# Side-chain changes in a minibinder against a Selenomonas DUF1877 protein

The binding site on this DUF1877 domain-containing protein from Selenomonas mixes exposed hydrophobic side chains with glutamates and open loop backbone. A binder must cover the nonpolar patches without stranding the polar groups beside them.

Target sequence: MIYGLLKFKGGKIMGMCANYYEISDEQFKEIESSLDVIYDFSERGEVNEADIDKMWDALHFLLTGESAMYRLEDNLLSNMVVGKTALDNKGILIGYTEPTRVKEIAKELDQVNFDDILKKFNMQECKEEELYPNIWDYEEETEEIMEDLTYSFDTLNKLYHSAAEHNHGVLVMID

Starting sequence of the 65-residue binder: QYLANAMIYLLFRYKMNMTEEEIEKVFKKYSVEELDEMIKVAIESAKDKEDRKKKLKALGKKLLQ

Predicted structure:
Amino acid sequence: MIYGLLKFKGGKIMGMCANYYEISDEQFKEIESSLDVIYDFSERGEVNEADIDKMWDALHFLLTGESAMYRLEDNLLSNMVVGKTALDNKGILIGYTEPTRVKEIAKELDQVNFDDILKKFNMQECKEEELYPNIWDYEEETEEIMEDLTYSFDTLNKLYHSAAEHNHGVLVMID
Amino acid sequence: QYLANAMIYLLFRYKMNMTEEEIEKVFKKYSVEELDEMIKVAIESAKDKEDRKKKLKALGKKLLQ
């Protein structure tokens, strides 16, 4: 039964936010044994983390040309946003990227000019692509959305370079 | 394993426009492995993004019959 794990509450819409955690091999082993351990690491400040809120689908689309829901297994920037390997779990999206792949992603990020990519951002195109969270009719929010996309790219860029330097993996959770 | 349950749910909800009730019915009828394969076939056989939309909508109708 998975639909109850991904539900929206009546009266308030529960959005799905993407959170990223730089983790060691030792921490990954603990997380595999109990997924709740990541929340303990985060609460105690034991892992570097990034939060891109609800921007994950639009960011993925800007970087790859596809919605994150069509994840591109061999694409480094798709791996960055949704993880390389999906973990079987309680119905939330959990992706993991091992340290070797993280280094490849960091190297790829050095070749990305996000200012140039952001020039292609178009609210109508996001609507046509049916991107989560379907906010693309609010044209007055365009500048704020672009600022959030820039922040999202920058914080992931920093996280992946940190993880690459430390020979760490990255866990992504979208819930 | 390519499409975790969460990703299949999101695709049903946001790309195939199924209601939560419809999604529950589909997951009662089919295993995750069956759904993953049917979705993969639809996506990989599509000629372009417009054809992909058509193929996924057609799959949705078939799954709900």

All structures and binding outcomes here are computed, with none measured in the laboratory. Each design is built on and compared with the template, the best design so far. Initially, binder helix 1 lies across the target's Met16, Met69, Leu93 and Tyr132, while helix 4 faces its Glu66, Tyr70 and nearby glutamates.

## K57R

The predicted binding verdict for K57R is steady. In helix 4, Lys57 only grazes the target's Glu130, whereas arginine forms a salt bridge with it. An exposed ion pair may gain little over hydration, and the template keeps lysine.

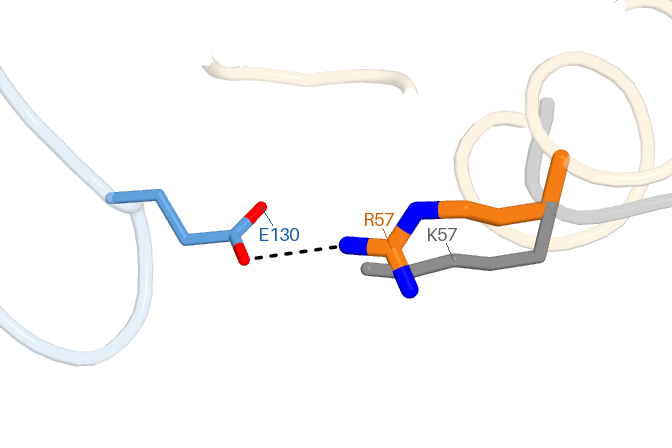
K57R beside the target's Glu130, with the old side chain gray, the new one orange and target residues blue. Here and below, any dashes link polar atoms that lie close in one sampled model; the discussion ignores those that don't recur across predictions.

## E24F

E24F appears to have little effect on predicted binding. Glu24, in helix 2, has no stable target contact. Phenylalanine merely brushes the target's Met1 in a shifted pose, and the change is not kept.

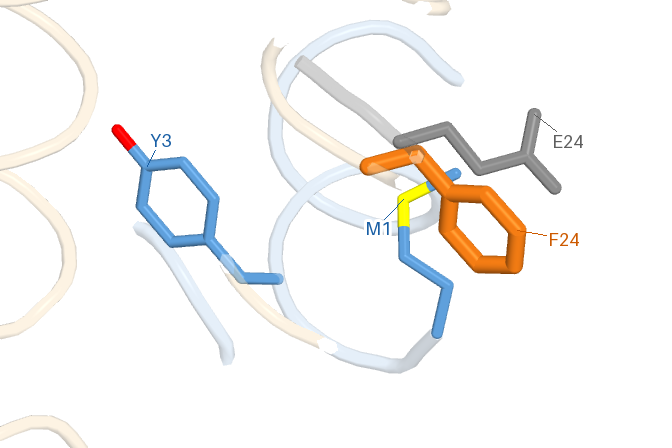
E24F with the target's Met1 and Tyr3.

## E24V and R52I

Relative to the template, E24V with R52I greatly weakens the predicted association. No reliable pose emerges, and both are dropped. In the template, Arg52 of helix 4 pairs with the target's Glu66 and rests against its Tyr70. Isoleucine cannot supply that charge, making it the likelier cause, although the two changes are not separated.

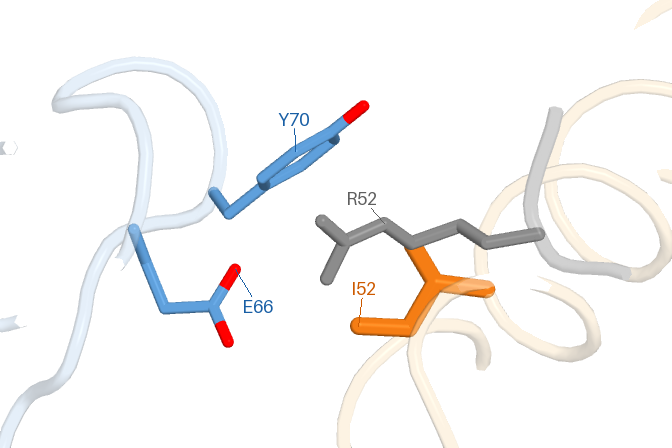
R52I with the target's Glu66 and Tyr70.

## L11I

For L11I, the predicted verdict is improved binding. Leu11 in helix 1 lies against the target's Tyr70, while isoleucine only skims its Met69. The pose shifts, and binder Lys57 gains a salt bridge to the target's Glu130. The benefit may therefore come from reseating the binder. This design becomes the template.

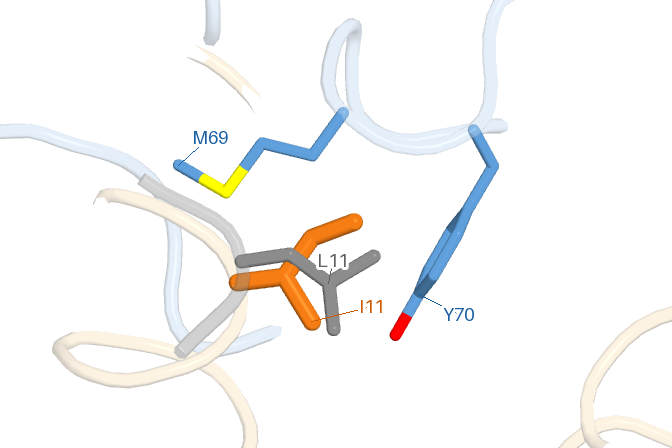
L11I with the target's Met69 and Tyr70.

## A4Q and K49H

A4Q with K49H appears to impair predicted binding severely. Gln4, in the N-terminal loop, adds packing and hydrogen bonds to the backbone of the target's Leu87 and Ile94, where alanine made little contact. In helix 4, however, His49 loses lysine's salt bridge to target Glu129 and its hydrogen bond to the Gly65 backbone. The pose shifts, bringing binder Glu50 near the like-charged target Glu129. Poorer charge matching may outweigh the new contacts, and neither change is kept.

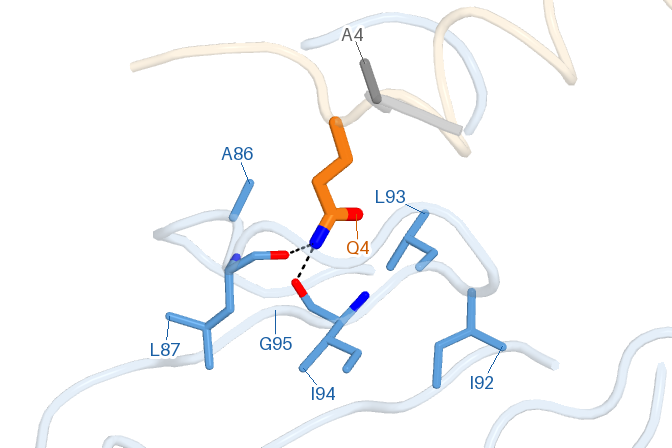
A4Q near the target's Ala86, Leu87, Leu93 and Ile94, with the old binder laid onto the new pose.

## A6N and E20D

Compared with the template, A6N with E20D strengthens the predicted association. Ala6 in helix 1 simply packs against the target's Ile92 and Leu93. Asn6 contacts its Met16 and Ile92, hydrogen-bonds to the backbone of its Leu93 and Ile174, and makes a main-chain bond with its Gly91. Position 20, in helix 2, has no stable contact either way. The short amide's fit to exposed backbone is the probable, though not isolated, source of the gain. Both changes carry forward.

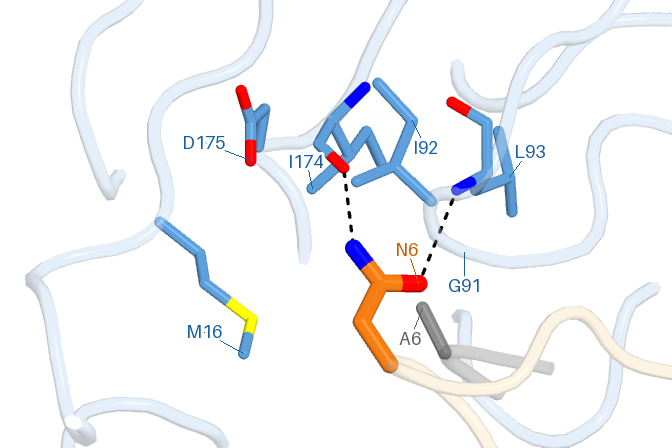
A6N among the target's Met16, Gly91, Ile92, Leu93 and Ile174.

## N5Q and Y14Q

The predicted verdict for N5Q with Y14Q, both in helix 1, is improved binding. Tyr14 lies along the target loop from Leu131 to Asn134. Gln14 keeps the contact with target Tyr132, reaches Met69, and hydrogen-bonds to Asn134 and the backbone of Glu130 and Leu131. Gln5 trades asparagine's bond to the target's Lys90 backbone for a main-chain bond with its Gly91. Either could contribute, and both enter the template.

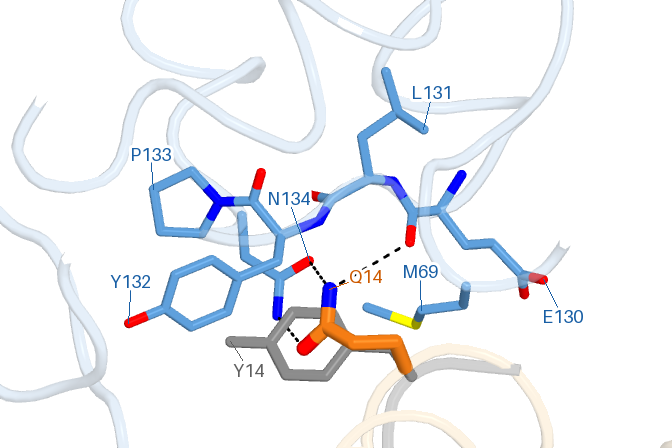
Y14Q with the target's Met69 and its Glu130 to Asn134 loop.

## D20Q and K49W

D20Q with K49W appears to reduce predicted binding sharply. Position 20 remains out of contact. Trp49 rests on the target's Glu128 but loses lysine's bonds to its Gly65 and Glu129, and the pose shifts. A neutral ring probably suits this acidic patch poorly. Both are discarded.

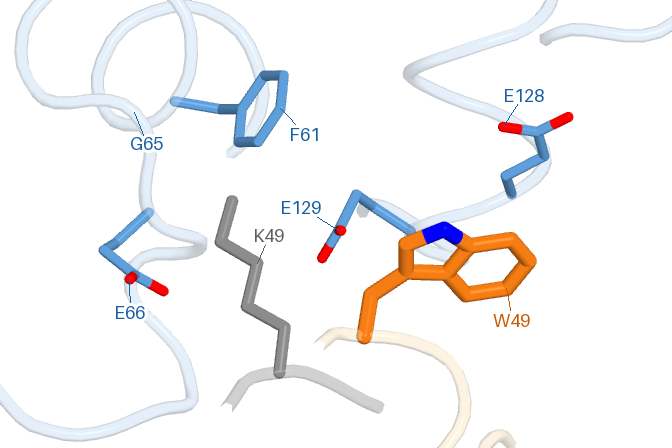
K49W with the target's Gly65, Glu66, Glu128 and Glu129.

## L10F and F27W

Relative to the template, L10F with F27W greatly weakens the predicted association. Leu10 in helix 1 fits among the target's Met16, Trp56, Met69 and Tyr132. Phenylalanine loses the Trp56 contact, and binder Asn6 loses its bond to target Leu93. The ring may be too bulky, but Trp27, away from the interface in helix 2, could also disturb the fold. Neither is kept.

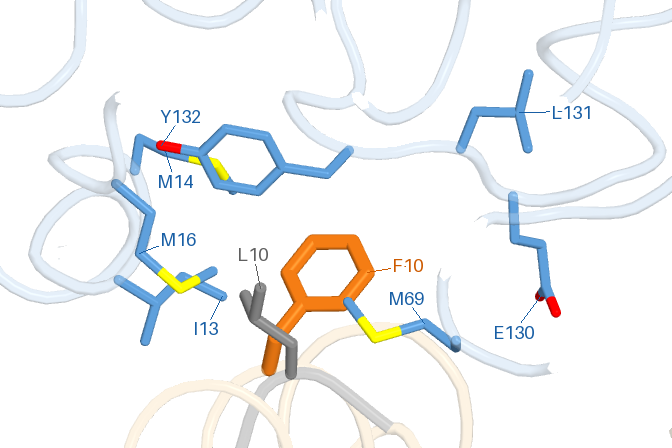
L10F with the target's Met16, Met69 and Tyr132.

## R13F and R52L

For R13F with R52L, the predicted verdict is much worse binding. No trustworthy pose results, and the template stands. Arg13 in helix 1 has no stable contact in the template, whereas Arg52 engages the target's Glu66 and Tyr70. This second hydrophobic replacement at position 52 again suggests that its charge matters.

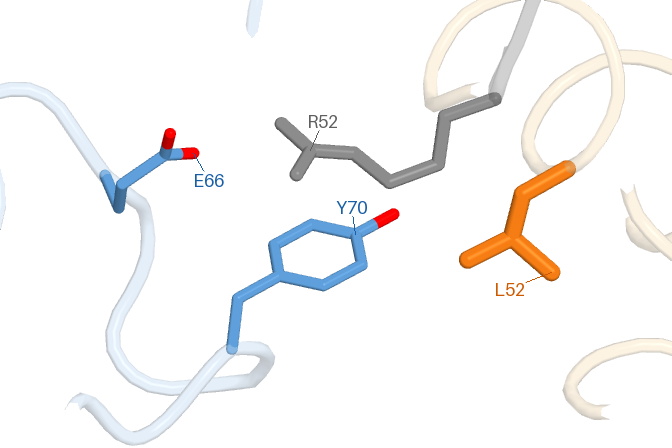
R52L with the target's Glu66 and Tyr70.

## I8T

I8T appears to impair predicted binding severely. Neither residue at this helix 1 position makes a stable target contact, so direct interactions do not explain the result. The pose shifts, and binder Ala4 leaves the target's Ile92 and Leu93. Isoleucine may support the binder's own packing, and it is retained.

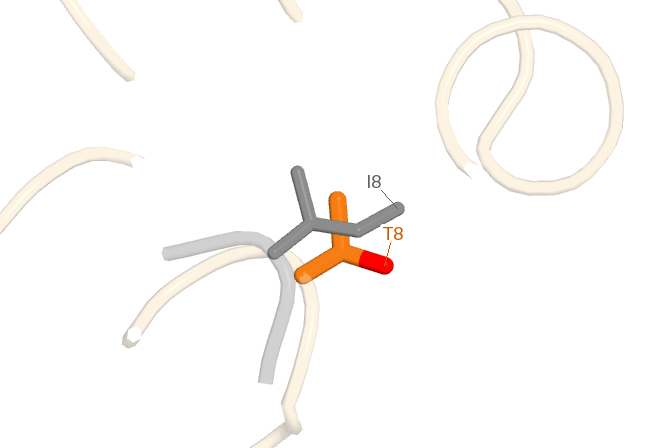
I8T, with no target residue close enough to be drawn.

## K15L and D20E

Against the template, K15L with D20E greatly weakens the predicted association. Lys15 in helix 1 lies across the target's Met69 and Tyr70 and hydrogen-bonds to its Ser67 and the backbone of Glu129 and Glu130. Leucine, with no side-chain donor, keeps only a contact with Glu130, and the pose shifts. Glu20 just grazes target Ile13, so losing lysine is the more plausible cause. Both are dropped.

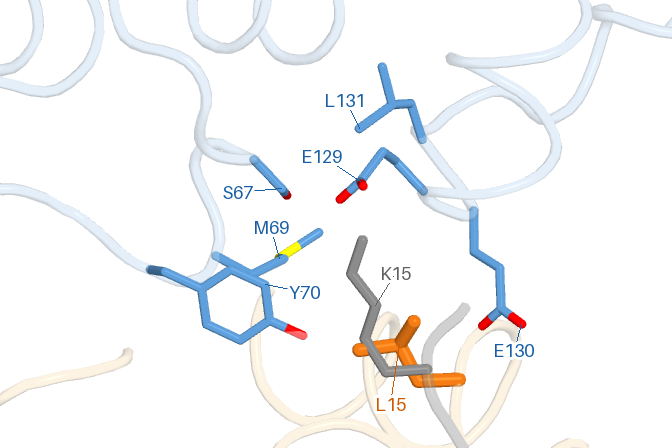
K15L with the target's Ser67, Met69, Tyr70, Glu129 and Glu130.

## Q14L and D20N

The predicted verdict for Q14L with D20N is roughly steady binding. Leu14 gives up glutamine's hydrogen bonds but still packs against the target's Tyr132, and Asn20 stays out of contact. Those bonds may be dispensable, or a new salt bridge from binder Glu33 to target Lys90 may compensate. The template is unchanged.

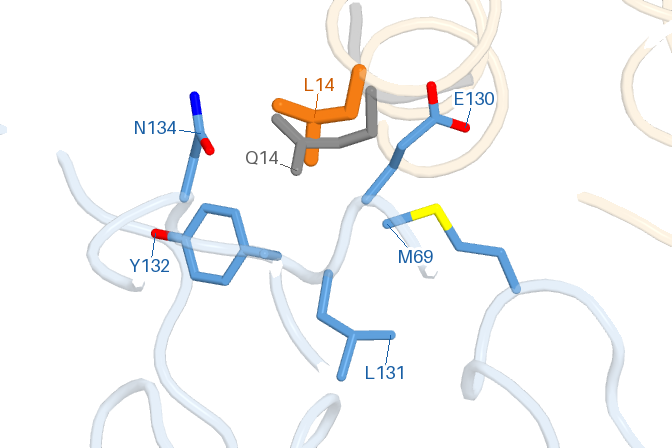
Q14L with the target's Met69, Glu130, Leu131, Tyr132 and Asn134.

## Q14T

Q14T appears to impair predicted binding. Threonine only brushes the target's Glu130, losing both glutamine's hydrogen bonds and its packing, and binder Lys15 loses its bond to target Ser67. Tyrosine, glutamine and leucine all reach the target's Tyr132, so threonine is probably too short. Gln14 stays.

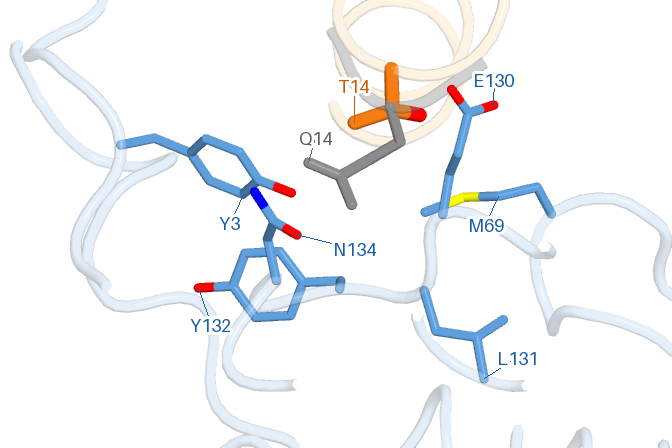
Q14T with the target's Met69, Glu130, Leu131, Tyr132 and Asn134.

## Y2V and M7R

Relative to the template, Y2V with M7R greatly weakens the predicted association. Val2, in the N-terminal loop, loses tyrosine's faint contacts with the target's Arg71 and Glu73. Met7 in helix 1 nestles against the target's Trp56, Leu93 and Ile174; arginine keeps only Leu93 and bonds to the Met69 backbone. The pose shifts, plausibly because a charge fits this nonpolar patch badly. Neither change is kept.

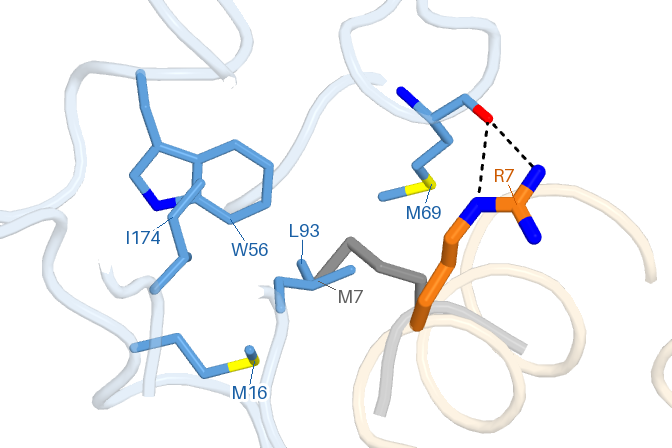
M7R among the target's Met16, Trp56, Met69, Leu93 and Ile174.

## Y2R and D20N

For Y2R with D20N, the predicted verdict is improved binding. Arg2 trades tyrosine's light contacts for a graze of the target's Ala86, and Asn20 just reaches its Lys9. These touches explain little, but binder Gln1 now packs against target Thr85 and hydrogen-bonds to the backbone of Lys84 and Ala86. A repositioned N-terminus may account for the gain. Both changes join the template.

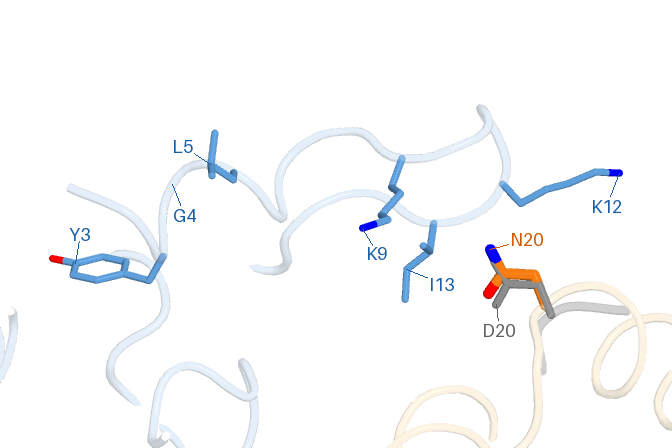
D20N near the target's Tyr3, Lys9, Lys12 and Ile13.

## K49N and L56I

K49N with L56I, both in helix 4, appears to impair predicted binding. Asn49 hydrogen-bonds to the target's Glu129 but lacks lysine's salt bridge and its bond to Gly65, and binder Glu50 again approaches that glutamate. Ile56 largely loses leucine's packing against target Tyr70. Either loss could matter, and both changes are dropped.

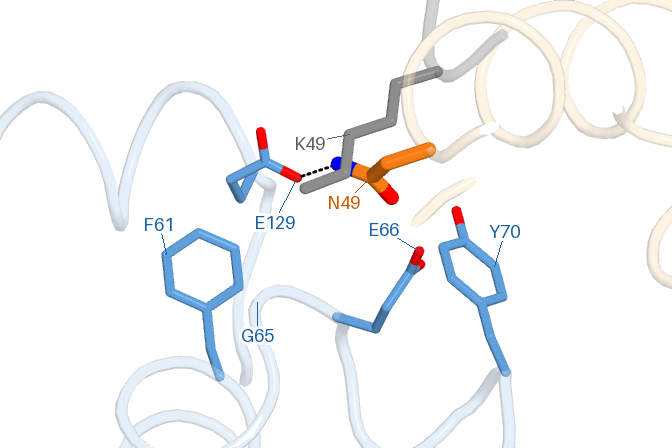
K49N with the target's Gly65, Glu66 and Glu129.

## The best design and what the target favors

The best design comes from the Y2R and D20N step and differs from the start by Y2R, N5Q, A6N, L11I, Y14Q and E20N. Its modelled interface is confident, and it is predicted to bind far better than the starting design.

Final sequence: QRLAQNMIYLIFRQKMNMTNEEIEKVFKKYSVEELDEMIKVAIESAKDKEDRKKKLKALGKKLLQ

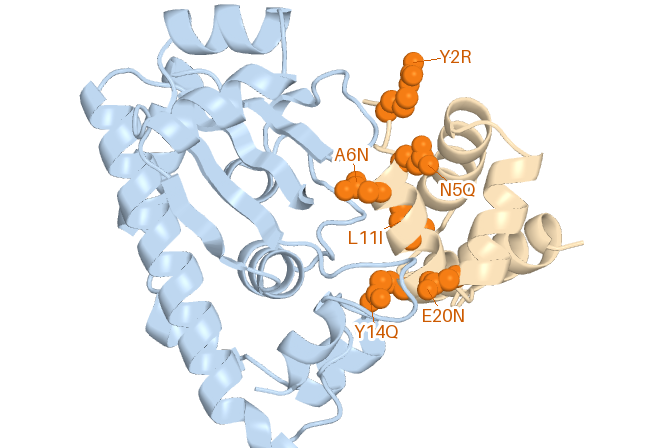
The final complex, with the target pale blue, the binder pale orange and side chains that differ from the start as orange spheres.

The predictions favor a helix 1 with flexible or aliphatic side chains, Met7 and Leu10, over the target's Met16, Trp56, Met69 and Leu93. They also favor isoleucine at binder positions 8 and 11, apparently for indirect reasons. Around this center, binder Gln1, Gln5 and Asn6 bond to exposed target backbone, and position 14 seems to need enough length to reach the target's Tyr132.

The acidic side of the site appears to want long, positive side chains: binder Lys15 at the target's Ser67 and loop backbone, Lys49 at its Glu129, and Arg52 at its Glu66. Binder Ile43, Arg52 and Leu56 also cover the target's Tyr70.

The predictions argue against neutral residues at binder positions 15, 49 and 52, a charge at 7, a ring at 10, and threonine at 8 or 14. Only the threonine results come from single changes, so the other cautions are inferred from pairs.